Client: The target is L-threonylcarbamoyladenylate synthase from Candidatus Pelagibacterales, possibly just one domain, and the binder is a 93-residue minibinder.

Target sequence: MLNKIKKSSIDTIQLATRSLQNGEVIVMPTDTVYGLAALAENEAAVQKIFKIKNRPKTMPLIIFVRSLEEAKKIAEFNELDIILAKNFWPGPLTLILNKKKKKIFNGDKRLSKIGIRIPKNNAMLNLLNCIKKPLATTSANLHREKNERNIENLKILSNKDLKTAIFSNEKMTFKESTLVATSNNEVKILRLGQLNKSQLRKVIKSHGYSHQIK

Starting binder: EIELDDDQLFALFFLLEELFDYIDSPDEDFDFTFRLSREDGQYYLTMSNGSEYLLPLPDDGETYTFKFDDEFSLSFKKKSKNSVRVRYRPLRR

Computed backbone of the complex, before any changes:
Amino acid sequence: MLNKIKKSSIDTIQLATRSLQNGEVIVMPTDTVYGLAALAENEAAVQKIFKIKNRPKTMPLIIFVRSLEEAKKIAEFNELDIILAKNFWPGPLTLILNKKKKKIFNGDKRLSKIGIRIPKNNAMLNLLNCIKKPLATTSANLHREKNERNIENLKILSNKDLKTAIFSNEKMTFKESTLVATSNNEVKILRLGQLNKSQLRKVIKSHGYSHQIK
Amino acid sequence: EIELDDDQLFALFFLLEELFDYIDSPDEDFDFTFRLSREDGQYYLTMSNGSEYLLPLPDDGETYTFKFDDEFSLSFKKKSKNSVRVRYRPLRR
Repeated sequence: MLNKIKKSSIDTIQLATRSLQNGEVIVMPTDTVYGLAALAENEAAVQKIFKIKNRPKTMPLIIFVRSLEEAKKIAEFNELDIILAKNFWPGPLTLILNKKKKKIFNGDKRLSKIGIRIPKNNAMLNLLNCIKKPLATTSANLHREKNERNIENLKILSNKDLKTAIFSNEKMTFKESTLVATSNNEVKILRLGQLNKSQLRKVIKSHGYSHQIK
Repeated sequence: EIELDDDQLFALFFLLEELFDYIDSPDEDFDFTFRLSREDGQYYLTMSNGSEYLLPLPDDGETYTFKFDDEFSLSFKKKSKNSVRVRYRPLRR
């Protein structure tokens, strides 16, 4: 298992990039929890995530992108979505948006939605900038794992289909992102995580939106 | 059985994914009770890590079941003003 675990560096990020390009699933740090990642455009690679996690393929994956510009290529943004993205990305906000591209595999194809985030973690951002393509991600946790900082304690690393796991010394909160959707100039909090209501209300109000958060 | 908008349905899948961390297998039924809270006219389920999920429960406090095709059902039943029972049942073909 120690052969799988590598500290984030220029060389190990390049190795992780090659692994993704070869259709492999990797473990990466994020600003919240450790995650599994695969190229979102590679259906076979995404299917490996569901196999590794022993989950129905209906379970949604969050799409990580390197920039708001790249996010706009794969999902529809209204004015409020852009305000939220500009103020909270990179960071623990996941926007639930209507999909644009059909080549993004993020769960059950019958669902018209996509969850997108730019993570605030330098190792992950370096990977995203190197691969230059969206990554489908989910938590690396199995079976009531405490969201521990020690990557070597992740039970999922015993899976033979996982060959590369990256760690960094960056702080992780070990608390899930906040899931938000917008409609009719309102913000709907679907999951309250690291980003709280007060932070959301402050940004919305400062940009001329007086609608309540639901 | 209630109808969810697409945003709520998508979020319930994230709830279900987190619930799978409480069991060894998604092929098994499970039945857990969680803290229920109400804020701004909406109900929330609180996970042990502190995350709060919006639940589409109406004011009348009944049992509600969501079926996703033939794949699974997920039901919520208020046990008290501050607790909710969540049941997952795979319906695999």

How does the binder sit?

Consultant: Every structure and binding effect here is a prediction, plausible but unmeasured. The binder's first helix lays Phe10, Phe13 and Phe14 around target Pro60, and Phe20 against target Arg55, Pro56 and Met59. Its third strand makes backbone hydrogen bonds with target Leu190 and Leu192, while Tyr53 meets target Arg191. Acidic binder residues pair with the target's lysines and arginines.

Client: What happens in the first round, with F10L and F20Y?

Consultant: The pair is predicted to be neutral. Leu10 keeps only target Ile96 from the phenylalanine's broad hydrophobic patch, while Tyr20 preserves the ring's contacts. The starting design remains the current lead.

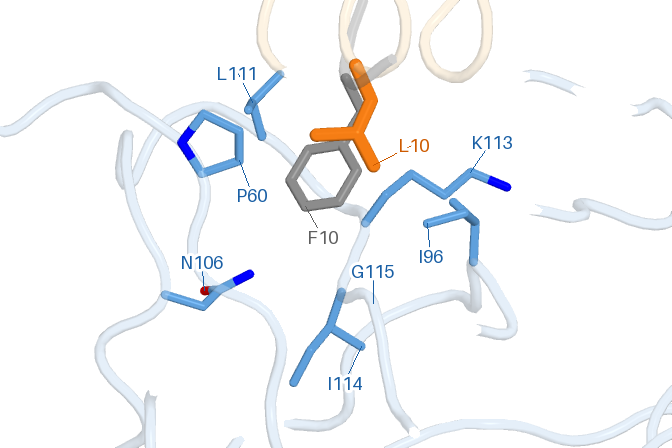
F10L near target Pro60, Ile96 and Leu111, with the old side chain gray, the new one orange and target residues blue. Only one of the repeated predictions is pictured each time, with dashes for its possible hydrogen bonds; the text follows the consensus of the predictions, so the two can differ.

Client: And F20I, D24V and S25T?

Consultant: Predicted affinity falls sharply. Ile20 retains target Met59 but loses Arg55 and Pro56, perhaps because a short, branched side chain cannot span them. Val24 hydrogen-bonds to target His143 through its backbone, and Thr25 has no stable partner. The three effects cannot be separated.

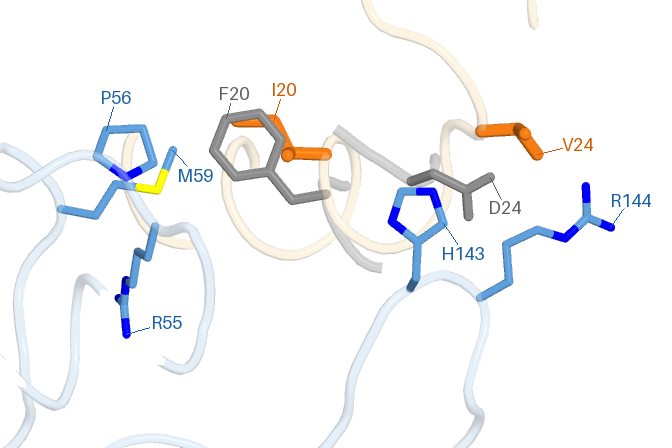
F20I and D24V with target Arg55, Pro56, Met59 and His143.

Client: What about E52D with Y53L?

Consultant: That ranks worse. Asp52 keeps the backbone bond to target Leu192 but no longer packs against it. Leu53 still touches target Arg191, without tyrosine's hydrogen bond or flat face. Either change could be responsible.

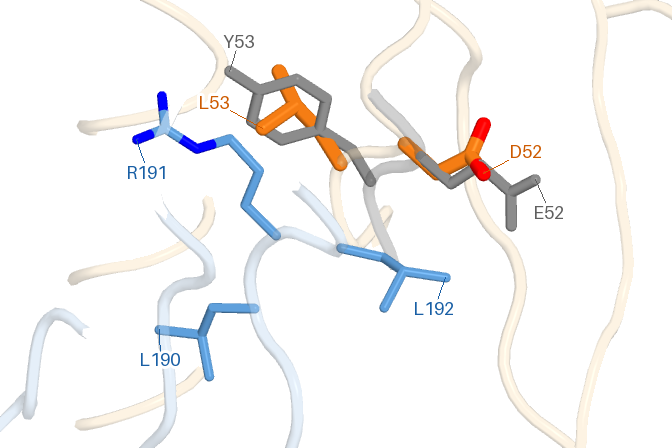
E52D and Y53L beside target Leu190, Arg191 and Leu192.

Client: How do F20L and N49Q fare?

Consultant: They are predicted to be strongly deleterious. Leu20 reaches the same target residues as phenylalanine, and position 49 stays peripheral, so their contacts do not explain the drop. An aromatic ring may fit better against target Arg55 and Pro56.

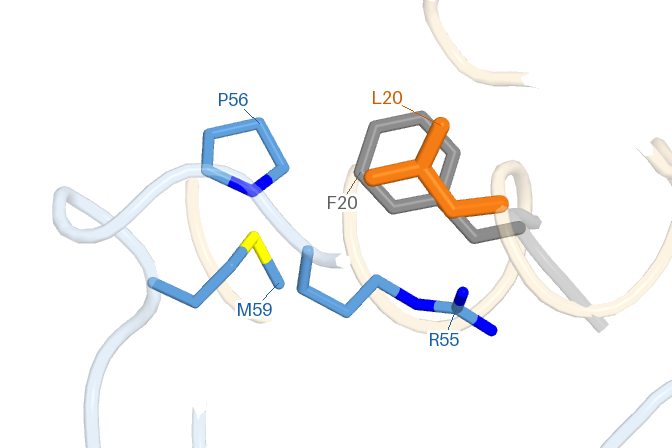
F20L against target Arg55, Pro56 and Met59.

Client: Next come F10V, E39R and F68N.

Consultant: Together they are predicted to be harmless. Val10 covers less of the target patch, though it reaches Leu190. Arg39 turns a salt bridge with target Lys197 into a like-charge encounter, and Asn68 replaces packing with a hydrogen bond to target Arg110. None of the lost contacts seems essential.

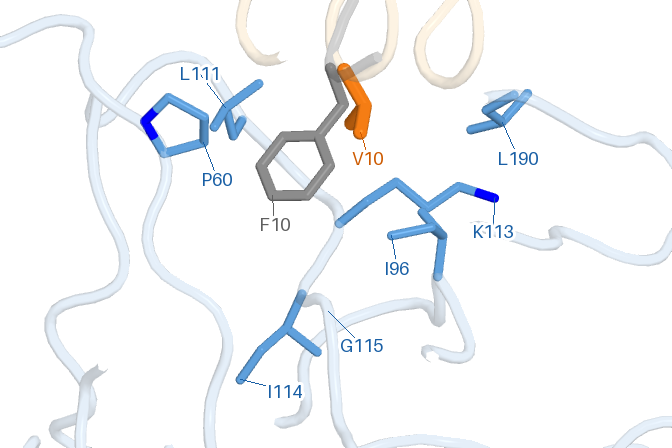
F10V near target Ile96, Lys113 and Leu190.

Client: What do D7G, F20D and Y53R do?

Consultant: The design ranks far worse, and no reliable binding pose emerges. Gly7 cannot make aspartate's salt bridge to target Lys113, Asp20 puts charge where a ring packed, and Arg53 would face the equally positive target Arg191. Any could contribute.

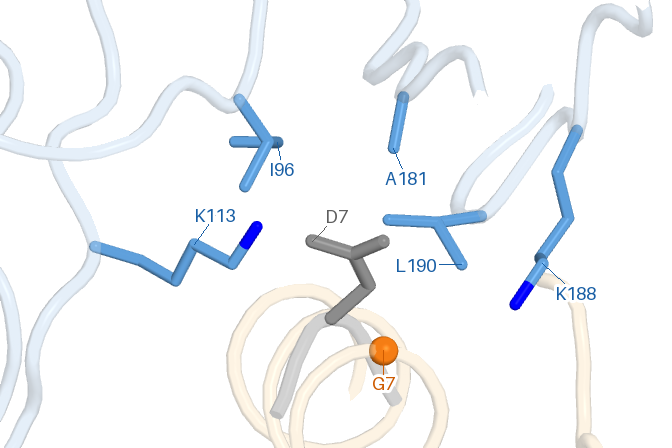
D7G laid onto the earlier pose, near target Lys113, Ala181 and Lys188.

Client: Suppose Y53L is paired with D24I?

Consultant: Predicted affinity decreases. Ile24 trades a hydrogen bond to target His143 for packing, and Leu53 again lacks the bond to target Arg191. Two setbacks sharing Y53L cast suspicion on it, although it never appears alone.

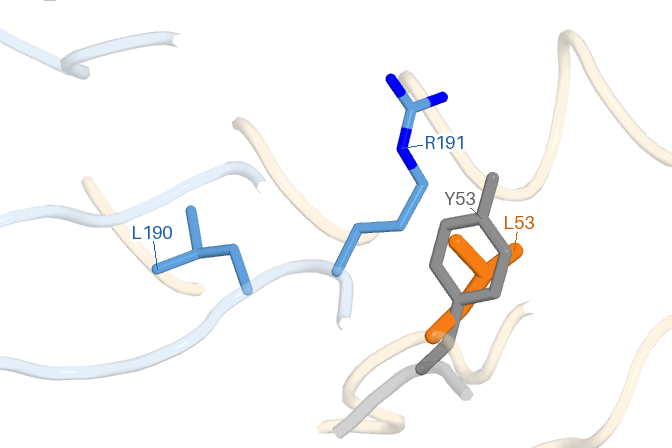
Y53L beside target Leu190 and Arg191.

Client: And L16V with Y53D?

Consultant: This is predicted to be very harmful, leaving the binder's placement uncertain. Valine shortens the side chain that touched target Met59. Aspartate might seem a natural partner for target Arg191, but complementary charge may not replace the ring's packing.

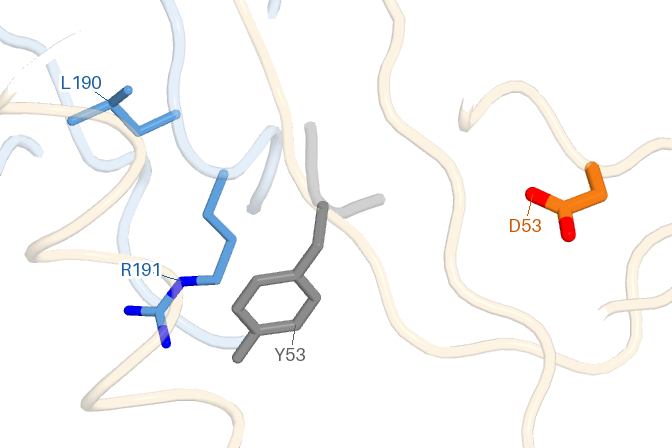
Y53D laid onto the earlier pose, beside target Leu190 and Arg191.

Client: How about Q8H and F14Y?

Consultant: They are predicted to be deleterious. Position 8 only grazes the target either way. Tyr14 keeps target Pro60, Ile62 and Leu179 and adds Ile96, but placing a hydroxyl among these nonpolar residues may be costly.

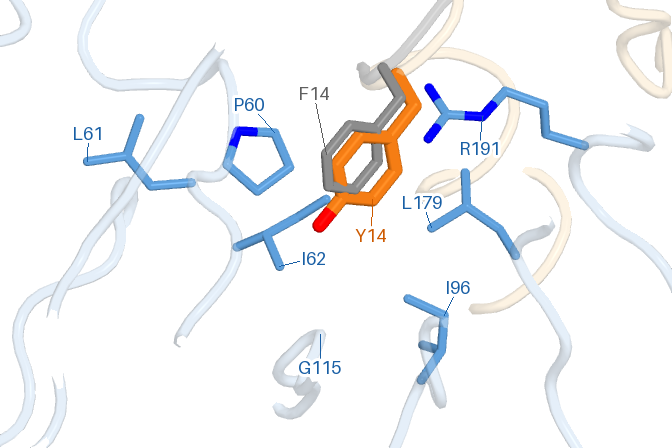
F14Y among target Pro60, Ile62, Ile96 and Leu179.

Client: What follows from F10Q and F13R?

Consultant: Predicted affinity holds roughly steady. Gln10 touches only target Ile96. Arg13 still packs against target Pro60 and Leu111, adding a salt bridge to Asp108 and a hydrogen bond to the Thr58 backbone. Those gains might offset the loss.

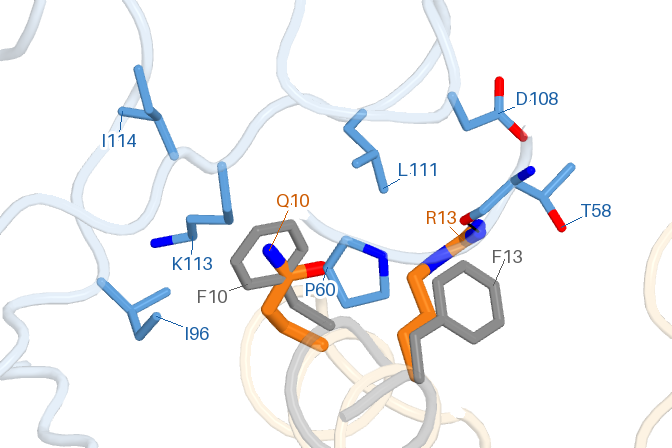
F10Q and F13R with target Thr58, Pro60, Ile96 and Asp108.

Client: Now F10K, P26W and E52M?

Consultant: Predicted affinity falls steeply, with no dependable pose to inspect. Lys10 would bring positive charge near target Lys113, Trp26 adds bulk where proline met target Asn54 and Pro56, and Met52 changes the side chain against target Leu192. The cause remains unresolved.

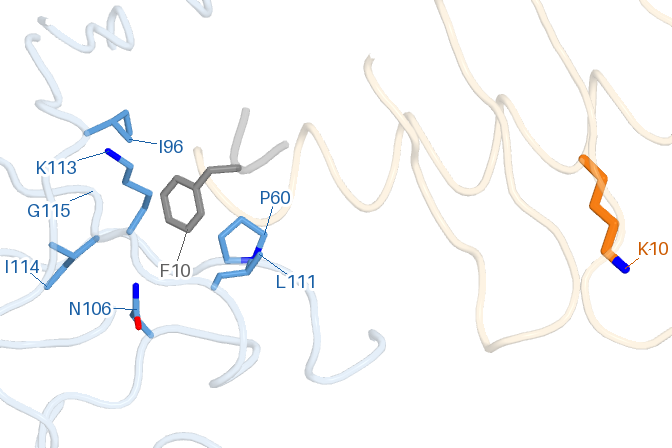
F10K laid onto the earlier pose, near target Ile96, Leu111 and Lys113.

Client: What about D6P and F13L?

Consultant: Predicted affinity increases, so this becomes the current lead and both substitutions carry forward. Pro6 loses a hydrogen bond to target Ser112 but stays against Lys113, while Leu13 keeps target Pro60 and Leu111. The contacts show no obvious gain. Proline may steady the start of the helix, or leucine may fit more comfortably.

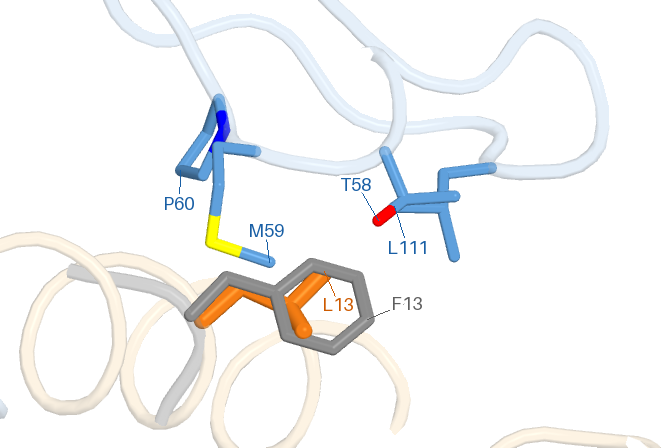
F13L beside target Pro60 and Leu111.

Client: On that lead, what do L9K and L16I do?

Consultant: They are predicted to be neutral and are not kept. Lys9 gives up leucine's contact with target Leu111, which therefore looks dispensable. Ile16 preserves hydrophobic packing against target Met59.

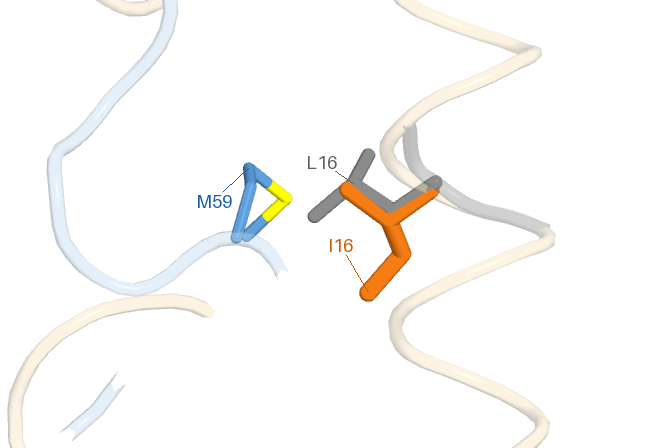
L16I against target Met59.

Client: And F10Y, D21N and Y53F?

Consultant: The design ranks about level with the current lead, which stays. Tyr10 keeps its packing and adds hydrogen bonds to target Asn106. Asn21 meets target Arg55 with a hydrogen bond in place of a salt bridge. Phe53 packs on target Arg191 without a hydroxyl, suggesting that the ring matters more than its hydrogen bond.

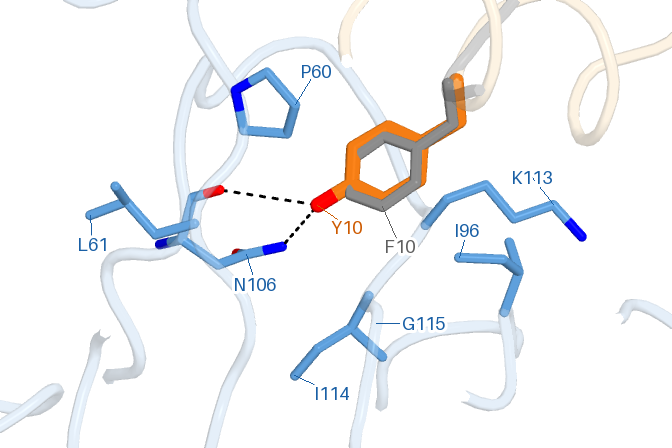
F10Y near target Pro60, Ile96, Asn106 and Lys113.

Client: How do D5E, L13G and E17K compare?

Consultant: They are predicted to be harmful. Glu5 loses the salt bridge to target Lys188. Gly13 has no side chain to cover target Pro60 and Leu111, and may loosen the helix. Lys17 gains a hydrogen bond to target Ser139 but forfeits salt bridges to Lys53 and Arg55. Each is a plausible cost.

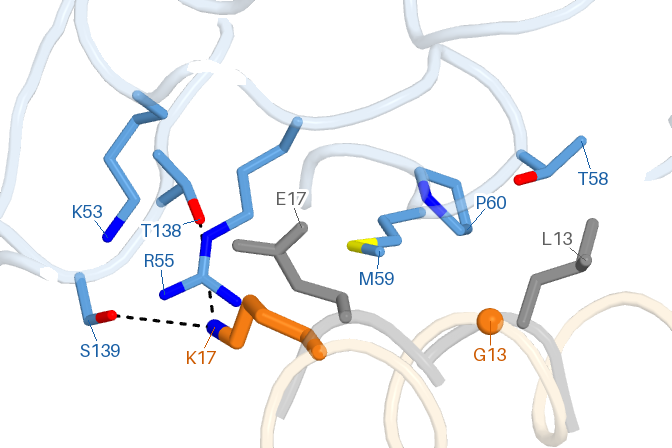
E17K and L13G with target Lys53, Arg55, Pro60 and Ser139.

Client: What about Y44W, S51T and E52A?

Consultant: These are predicted to be beneficial, and all three join the current lead. Trp44 packs against target Ile189, which tyrosine only brushed. Thr51 adds target Glu176 to its Arg191 contact. Ala52 loses side-chain packing but keeps the backbone bond to target Leu192. Added packing around the paired strands may explain the gain, though no substitution is isolated.

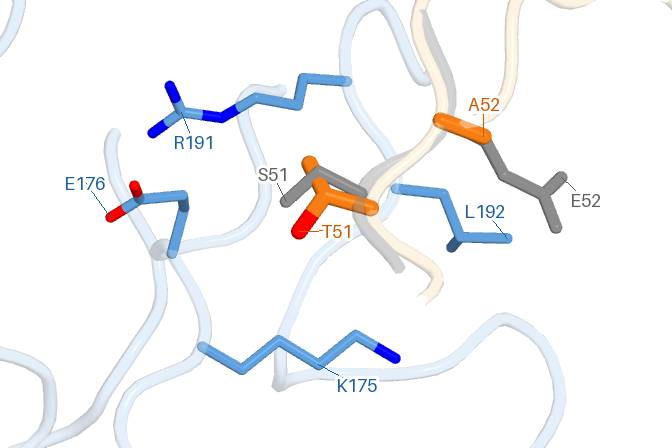
S51T and E52A beside target Glu176, Arg191 and Leu192.

Client: Which design is best overall?

Consultant: That one, carrying D6P, F13L, Y44W, S51T and E52A. It ranks better than the start, and its interface is modelled with confidence.

Final binder: EIELDPDQLFALLFLLEELFDYIDSPDEDFDFTFRLSREDGQYWLTMSNGTAYLLPLPDDGETYTFKFDDEFSLSFKKKSKNSVRVRYRPLRR

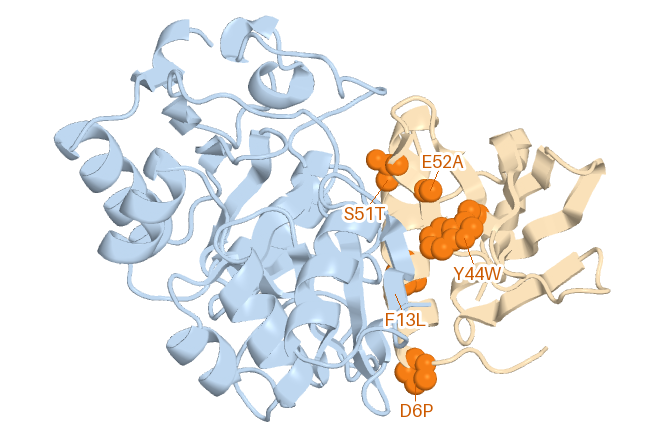
The final complex, with the target pale blue, the binder pale orange and changed side chains as orange spheres.

Client: So what does this target want from a binder?

Consultant: The predictions favor a hydrophobic helix face with an adjoining paired strand, though grouped substitutions make individual assignments tentative. On the helix, they favor Phe14 against target Pro60, Ile62 and Leu179, a substantial side chain such as leucine at 13, and an aromatic ring at 20 against target Arg55, Pro56 and Met59. Binder position 10 is more forgiving than its many contacts suggest. Acidic binder residues at 5, 7 and 17 suit the positive surroundings.

Along the strand, the predictions favor backbone bonds from binder 52 and 54 to target Leu192 and Leu190, an aromatic at 53 against target Arg191, and the combination of Trp44, Thr51 and Ala52. They argue against nonaromatic residues at 20 or 53 and, less firmly, against a hydroxyl at 14, glycine at 7 or 13, and positive charge at 17.